The target is ureidoglycolate hydrolase from Hyphomicrobiales.

Target sequence: MQTLSPKRLTPSVFSPFGEVLSFDPERSRLVNDGRALRFDTDTRFDHASRDGEPVLAVYRACGGPLPMRLVTFERHPLSSQTFVALSAERFLIVVAPEDRAGLPDLERAEAFVGHRGEGVNYARNLWHAPIAAIGADGDFLMFMWESGSPEDCIFHHLHEPLVVGSIQPSAE

Starting minibinder sequence: MTDEEVAEMLALLLAALAALKSPEPEGVIEVRLKIIDSDGNETADKNSRVRYRKVDGDLSLRLER

The predicted pose of the binder on its target:
Amino acid sequence: MQTLSPKRLTPSVFSPFGEVLSFDPERSRLVNDGRALRFDTDTRFDHASRDGEPVLAVYRACGGPLPMRLVTFERHPLSSQTFVALSAERFLIVVAPEDRAGLPDLERAEAFVGHRGEGVNYARNLWHAPIAAIGADGDFLMFMWESGSPEDCIFHHLHEPLVVGSIQPSAE
Amino acid sequence: MTDEEVAEMLALLLAALAALKSPEPEGVIEVRLKIIDSDGNETADKNSRVRYRKVDGDLSLRLER
């Protein structure tokens, strides 16, 4: 049984897997005579399907405490996948590179904790666990292209659960 | 769906990021997106305006024309 210790979600630690979406006032500016706020992003919204349709949806994720037991990884060979936390105060991201057989490399899997108003964009074809809220159930805004074929989502069921442990809380 | 329409959908997603951090209960977020194909060609350049409202913890978003 393998246990991951989650890290705080930051762009630098997440960069091998995709982009972190967060609002940074230092990288935004007022426009339209101070009546609007401009927000720019370097996120790569990527797709490979000629017939894919863009989908923007609300995704309700089950919540639960840490530690969590994960039994499934998935990947989307035809699209990147974006999540933005709308109501989940904290959420769990678990990702893995491919091993030589194309399966999730659990020895290099990583776990991250993000917060409400943050998001991620998974690079196309990235192995990831289903996004989860920490605590109560939570809603996410989700974006990806979908072709409607089985190739949209490839699953891998783990023989043994991957456990994501608690972050040691800071003084509150 | 055209690349311009895709840019509008992405603008809603990105506006949610800004709206959740804003202290204002309502406002307008401008989002400008370019769609670049694999050859480096720009296939869309769209400026979208998204109006948001926050009421009792609920966020609503609406594209403005």

All structures and binding effects described here are computed predictions, not measurements.

## Trial 1: Positions 9 and 30

Swapping the binder's methionine 9 to tyrosine and glutamate 30 to asparagine lowered predicted affinity relative to the starting design, which remained the reference. On the binder's helix, Met9 had nestled against target Pro54, Val55, Leu56 and Phe143. On its first strand, Glu30 had touched target Val31 and paired backbones with Leu37.

The variant could not be placed reliably on the target. A rigid ring may fit poorly where flexible methionine lay, but either swap could be responsible.

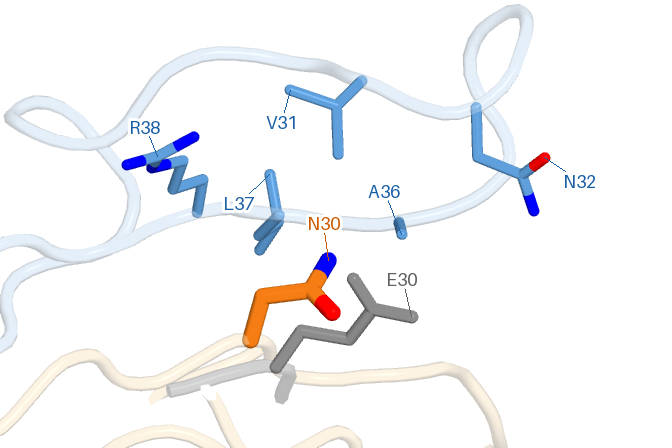
Glutamate 30 to asparagine, with the old side chain gray, the new one orange, and target residues including Val31, Leu37 and Arg38 blue. Only one of the repeated predictions is pictured each time, with dashes for its possible hydrogen bonds; the text follows the consensus of the predictions, so the two can differ.

## Trial 2: Positions 20 and 29

With leucine 20 changed to glutamate and isoleucine 29 to leucine, the binder was predicted to bind less tightly. Helix residue Leu20 had rested on target Leu86 and Gly117, while strand residue Ile29 grazed target Leu37. No convincing bound arrangement emerged, perhaps because a charge is costly beside a greasy leucine.

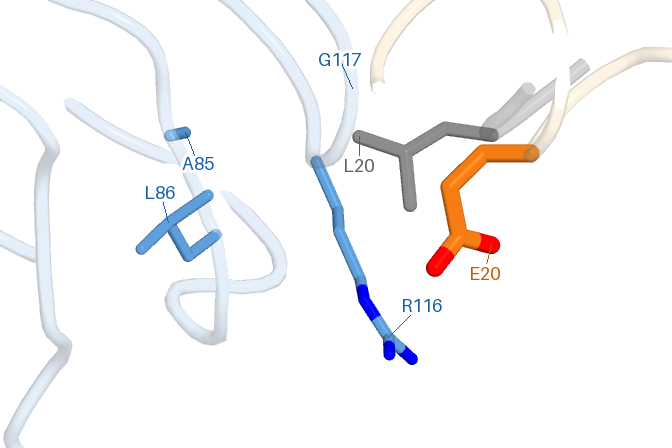
Leucine 20 to glutamate, near target Leu86, Arg116 and Gly117.

## Trial 3: Positions 30 and 59

After swapping glutamate 30 to aspartate and leucine 59 to phenylalanine, the modelled interface was about as stable as before. Phe59, on the third strand, leaned on target Leu86, which leucine had only brushed. Asp30 touched target Ala36 instead of Val31, and both it and binder Val28 lost their backbone hydrogen bonds to target Leu37. Gains and losses may have cancelled, and neither swap was kept.

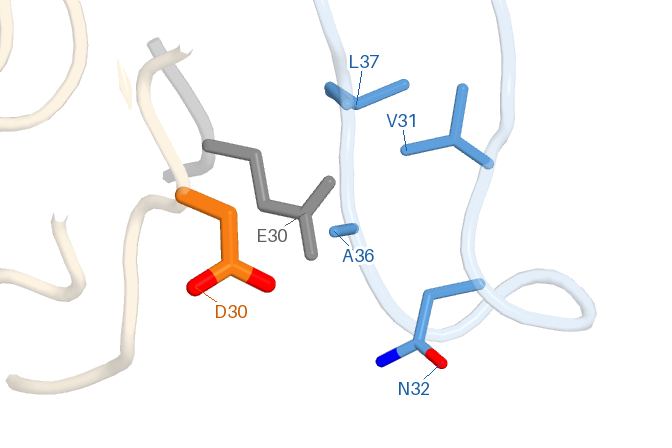
Glutamate 30 to aspartate, near target Val31, Ala36 and Leu37.

## Trial 4: Positions 18 and 21

Changing alanine 18 to isoleucine and lysine 21 to tyrosine diminished predicted affinity. Both original helix residues had sat against target Phe23. Two bulkier side chains may have crowded that ring, though the variant's placement was too uncertain to tell.

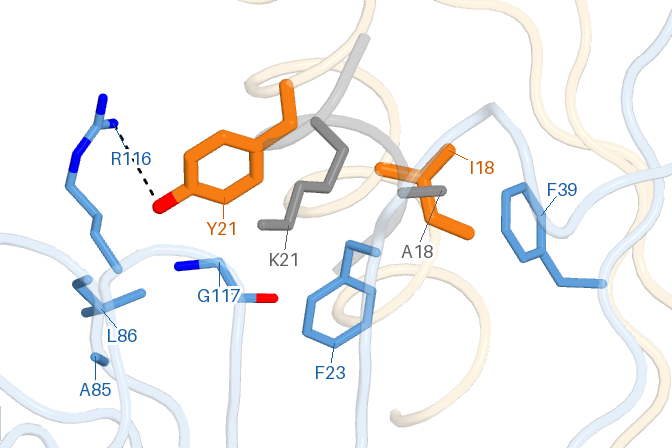
Lysine 21 to tyrosine and alanine 18 to isoleucine, near target Phe23, Phe39 and Gly117.

## Trial 5: Positions 33 and 38

With leucine 33 swapped to alanine and serine 38 to glycine, the binder's predicted grip tightened, and this variant became the reference. Neither original residue had made steady contact with the target, nor did Ala33 on the first strand. In the following loop, however, Gly38 hydrogen-bonded through its backbone to target Arg124 and the backbone of His47.

Binder Ile36 also gained a backbone bond to target Phe45, and binder Asp3 a hydrogen bond to target His47, while some helix packing shifted. Glycine's flexibility plausibly let the chain settle along the target, although the two swaps were not tested separately.

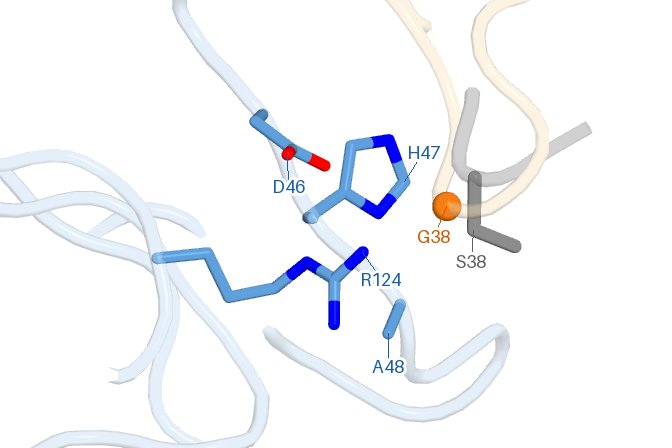
Serine 38 to glycine, with the old binder laid onto the new pose near target His47 and Arg124.

## Trial 6: Positions 17 and 38

Swapping leucine 17 to lysine and glycine 38 to leucine sent predicted binding far below the reference, leaving no dependable pose. Helix residue Leu17 had filled a patch including target Leu21, Phe23 and Val84, where lysine would probably bury a charge. Leucine at 38 may also have disfavored the loop shape that reached target His47 and Arg124.

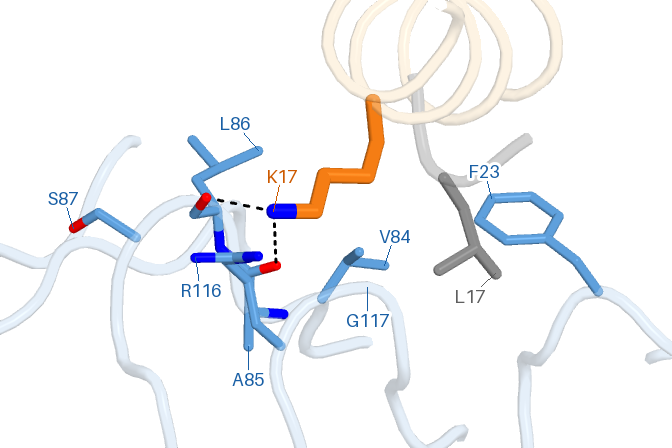
Leucine 17 to lysine, near target Phe23, Val84 and Gly117.

## Trial 7: Positions 20 and 29

Changing leucine 20 to glutamate and isoleucine 29 to phenylalanine brought a decline in computed affinity, with the binder's position unresolved. In the reference, Leu20 only skimmed target Arg116 and Gly117, and Ile29 lightly met target Leu37 and Phe39. Such faint contacts explain little. Glutamate was common to this trial and trial 2, but position 29 changed both times.

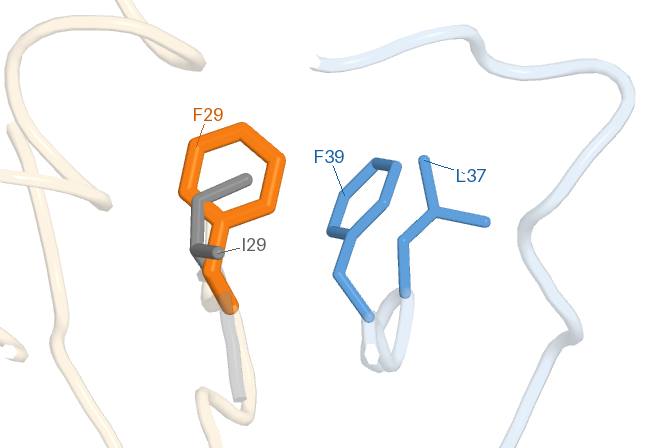
Isoleucine 29 to phenylalanine, near target Leu37 and Phe39.

## Trial 8: Positions 20 and 34

With leucine 20 changed to alanine and lysine 34 to arginine, the binder was predicted to hold about as tightly, so the reference stood. Ala20 made no lasting contact, suggesting that leucine's bulk was dispensable here. On the first strand, Arg34 traded lysine's glancing contact with target Thr43 and Phe45 for a salt bridge to Asp42. Some packing lost by binder Met9 and Leu17 may have offset it.

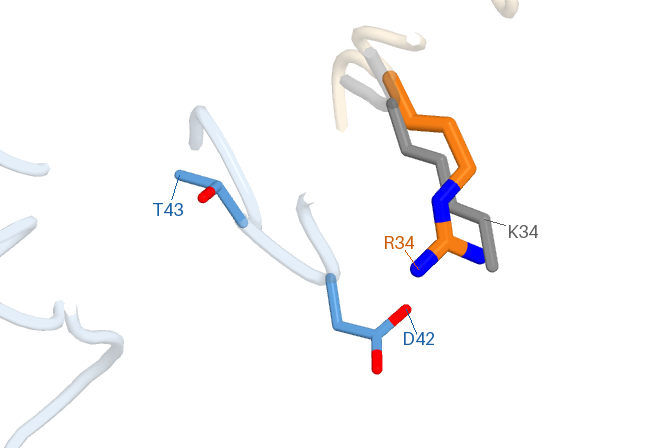
Lysine 34 to arginine, near target Asp42 and Thr43.

## Trial 9: Positions 14 and 28

After swapping leucine 14 to aspartate and valine 28 to leucine, the interface was predicted to be less stable, and no clear binding mode remained. Helix residue Leu14 had touched target Leu21, while strand residue Val28 lay on target Ala36 and paired backbones with Leu37. A carboxylate on the helix's oily face is a plausible culprit, as is losing valine's preference for strands.

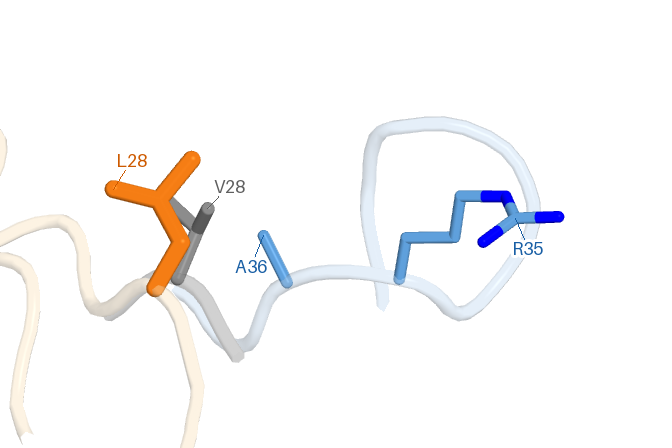
Valine 28 to leucine, near target Arg35 and Ala36.

## Trial 10: Positions 22 and 47

With serine 22 swapped to leucine and asparagine 47 to valine, the modelled grip tightened greatly, and both swaps entered the reference. In the loop after the helix, Ser22 had lacked a steady partner, whereas Leu22 reached target Phe23 and Leu37. On the second strand, Val47 packed against target Arg38, replacing asparagine's hydrogen bond to it.

Binder Val31 also gained contact with target Phe39, and binder Arg49 with target Asn32. Burying more nonpolar surface probably helped, though each swap's share is unknown.

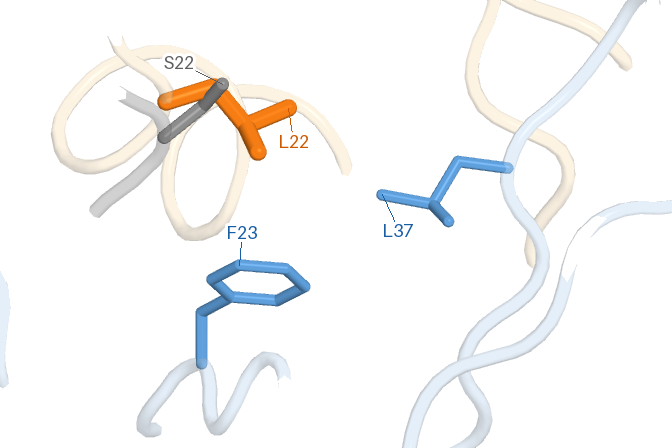
Serine 22 to leucine, near target Phe23 and Leu37.

## Trial 11: Positions 18 and 30

Changing alanine 18 to leucine and glutamate 30 to arginine drove predicted binding sharply down, with no trustworthy placement. Ala18 had tucked against target Phe23 and Phe39, where leucine may not fit. Glu30 had formed a salt bridge with target Arg38 and backbone bonds with Leu37 and Phe39. Arginine would be expected to turn that charge attraction into repulsion.

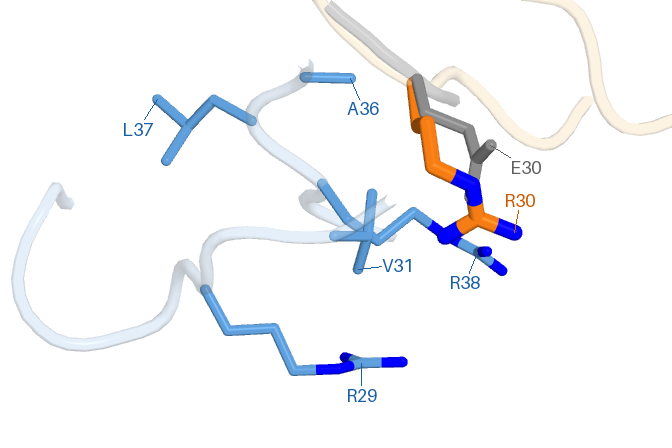
Glutamate 30 to arginine, with the variant laid onto the earlier design's pose near target Val31, Leu37 and Arg38.

## Trial 12: Positions 10 and 36

Swapping leucine 10 to methionine and isoleucine 36 to methionine reduced predicted affinity. Both positions kept their partners: Met10 on the helix touched target Phe45 and Phe143, and Met36 on the strand lay along target Arg44 through His47. The cause may lie elsewhere, since binder Met9 lost target Leu56 and binder Leu13 lost target Thr82 and Val84, although other contacts formed.

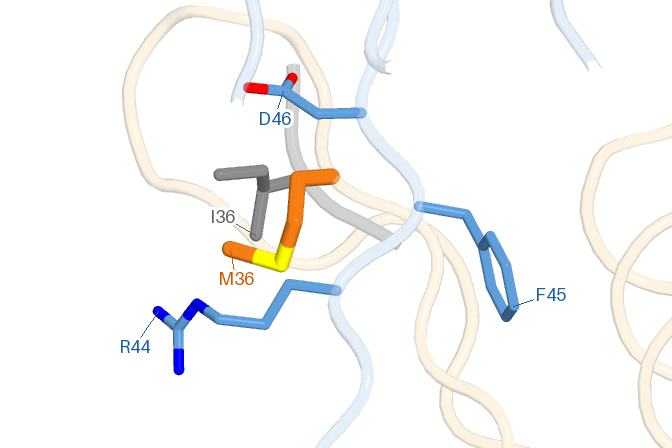
Isoleucine 36 to methionine, near target Arg44, Phe45 and Asp46.

## Trial 13: Positions 9 and 28

With methionine 9 changed to tryptophan and valine 28 to methionine, the binder was expected to bind less tightly. Met28 preserved valine's contacts with target Ala36 and Leu37, but Trp9 gave up methionine's hold on target Pro54, Leu56 and Phe143. Together with trial 1, this hints that large rings suit position 9 poorly.

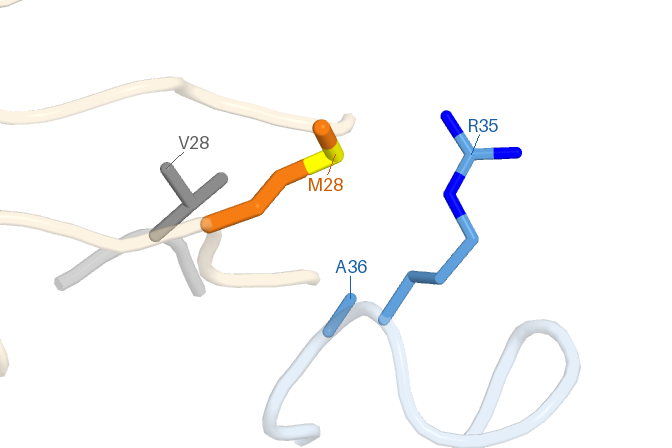
Valine 28 to methionine, near target Arg35 and Ala36.

## Trial 14: Positions 10 and 31

After swapping leucine 10 to alanine and valine 31 to alanine, the modelled interface was more stable, and the variant became the reference. Ala10 still met target Phe45 and Phe143, while strand residue Ala31 kept only a trace of valine's contact with target Phe39. Binder Leu12 gained target Leu56, and binder Arg32 gained target Asp40. Smaller side chains may have let the binder sit more snugly, despite losing the bond from its Asp3 to target His47.

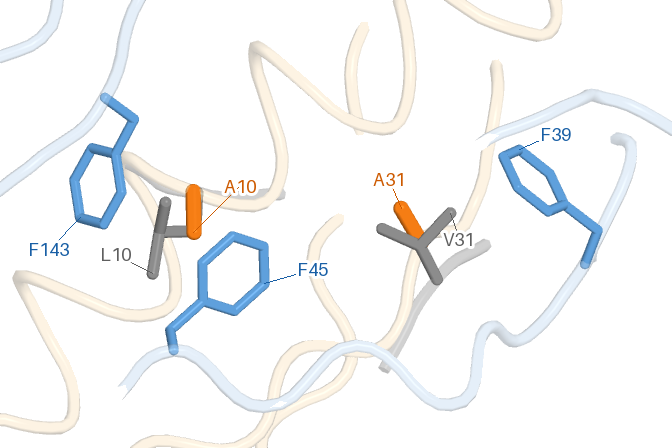
Leucine 10 to alanine and valine 31 to alanine, near target Phe39, Phe45 and Phe143.

## Trial 15: Positions 33 and 49

Changing alanine 33 to aspartate and arginine 49 to asparagine greatly diminished predicted affinity and left the pose uncertain. In the reference, Ala33 now rested on target Phe45, while Arg49 on the second strand merely brushed target Asn32. Pressing a negative charge against an aromatic ring seems the likelier cause.

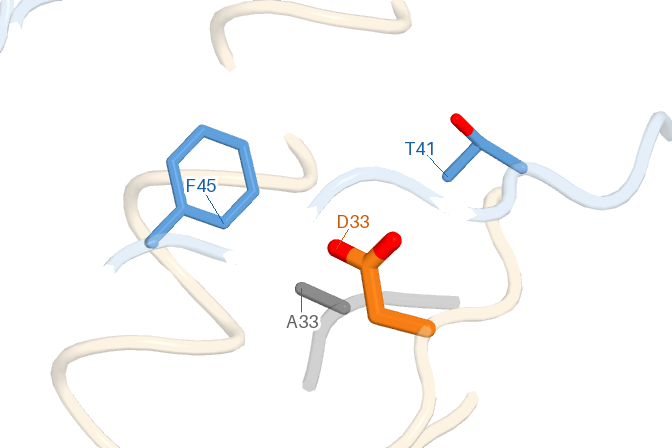
Alanine 33 to aspartate, near target Thr41 and Phe45.

## Trial 16: Positions 9 and 36

With methionine 9 swapped to leucine and isoleucine 36 to tyrosine, the predicted grip neither tightened nor loosened appreciably, and the reference stayed. Leu9 retained target Pro54 but lost Leu56 and Phe143. Tyr36 reproduced isoleucine's packing against target Arg44 and Asp46 and its backbone bonds to Phe45 and His47. New contacts, including binder Asp3 with target His47, may have compensated.

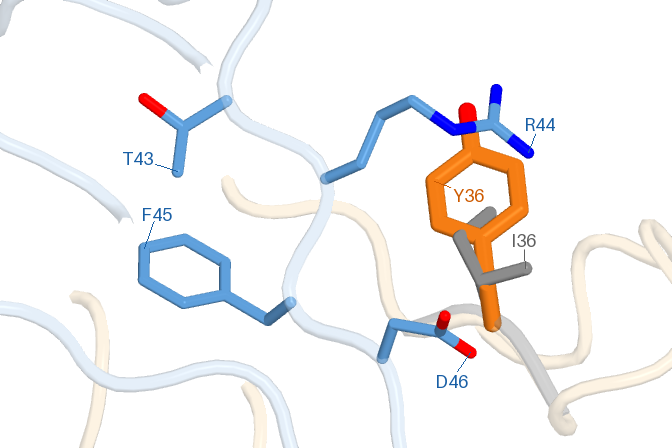
Isoleucine 36 to tyrosine, near target Arg44, Phe45 and Asp46.

## What this target wants

The best design carried the swaps from trials 5, 10 and 14, and ranked far above the start, with a confidently predicted interface.

Final sequence: MTDEEVAEMAALLLAALAALKLPEPEGVIEARAKIIDGDGNETADKVSRVRYRKVDGDLSLRLER

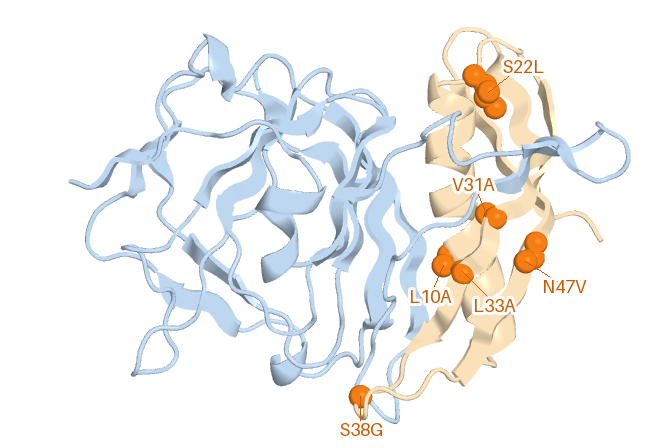
The final complex, with the target pale blue, the binder pale orange, and side chains that differ from the start as orange spheres.

The predictions favor a helix with a nonpolar face: binder Met9, Leu13 and Leu17 covering target Pro54, Leu56, Val84 and Leu21, small alanines at 10 and 18 facing the target's phenylalanines, and leucine at loop position 22 reaching target Phe23 and Leu37.

They also favor backbone pairing at both ends of the first strand, from binder 28 and 30 to target Leu37 and Phe39, and from binder 36 and a flexible Gly38 to target Phe45 and His47. Alanines suit 31 and 33 in between, while an acid at 30 and valine at 47 complement target Arg38.

Because swaps came in pairs, single-position preferences remain inferences. With that caution, the predictions argue against charges at binder positions 14, 17, 20 and 33, large rings at 9, bulk at 18 or 38, and a positive charge at 30.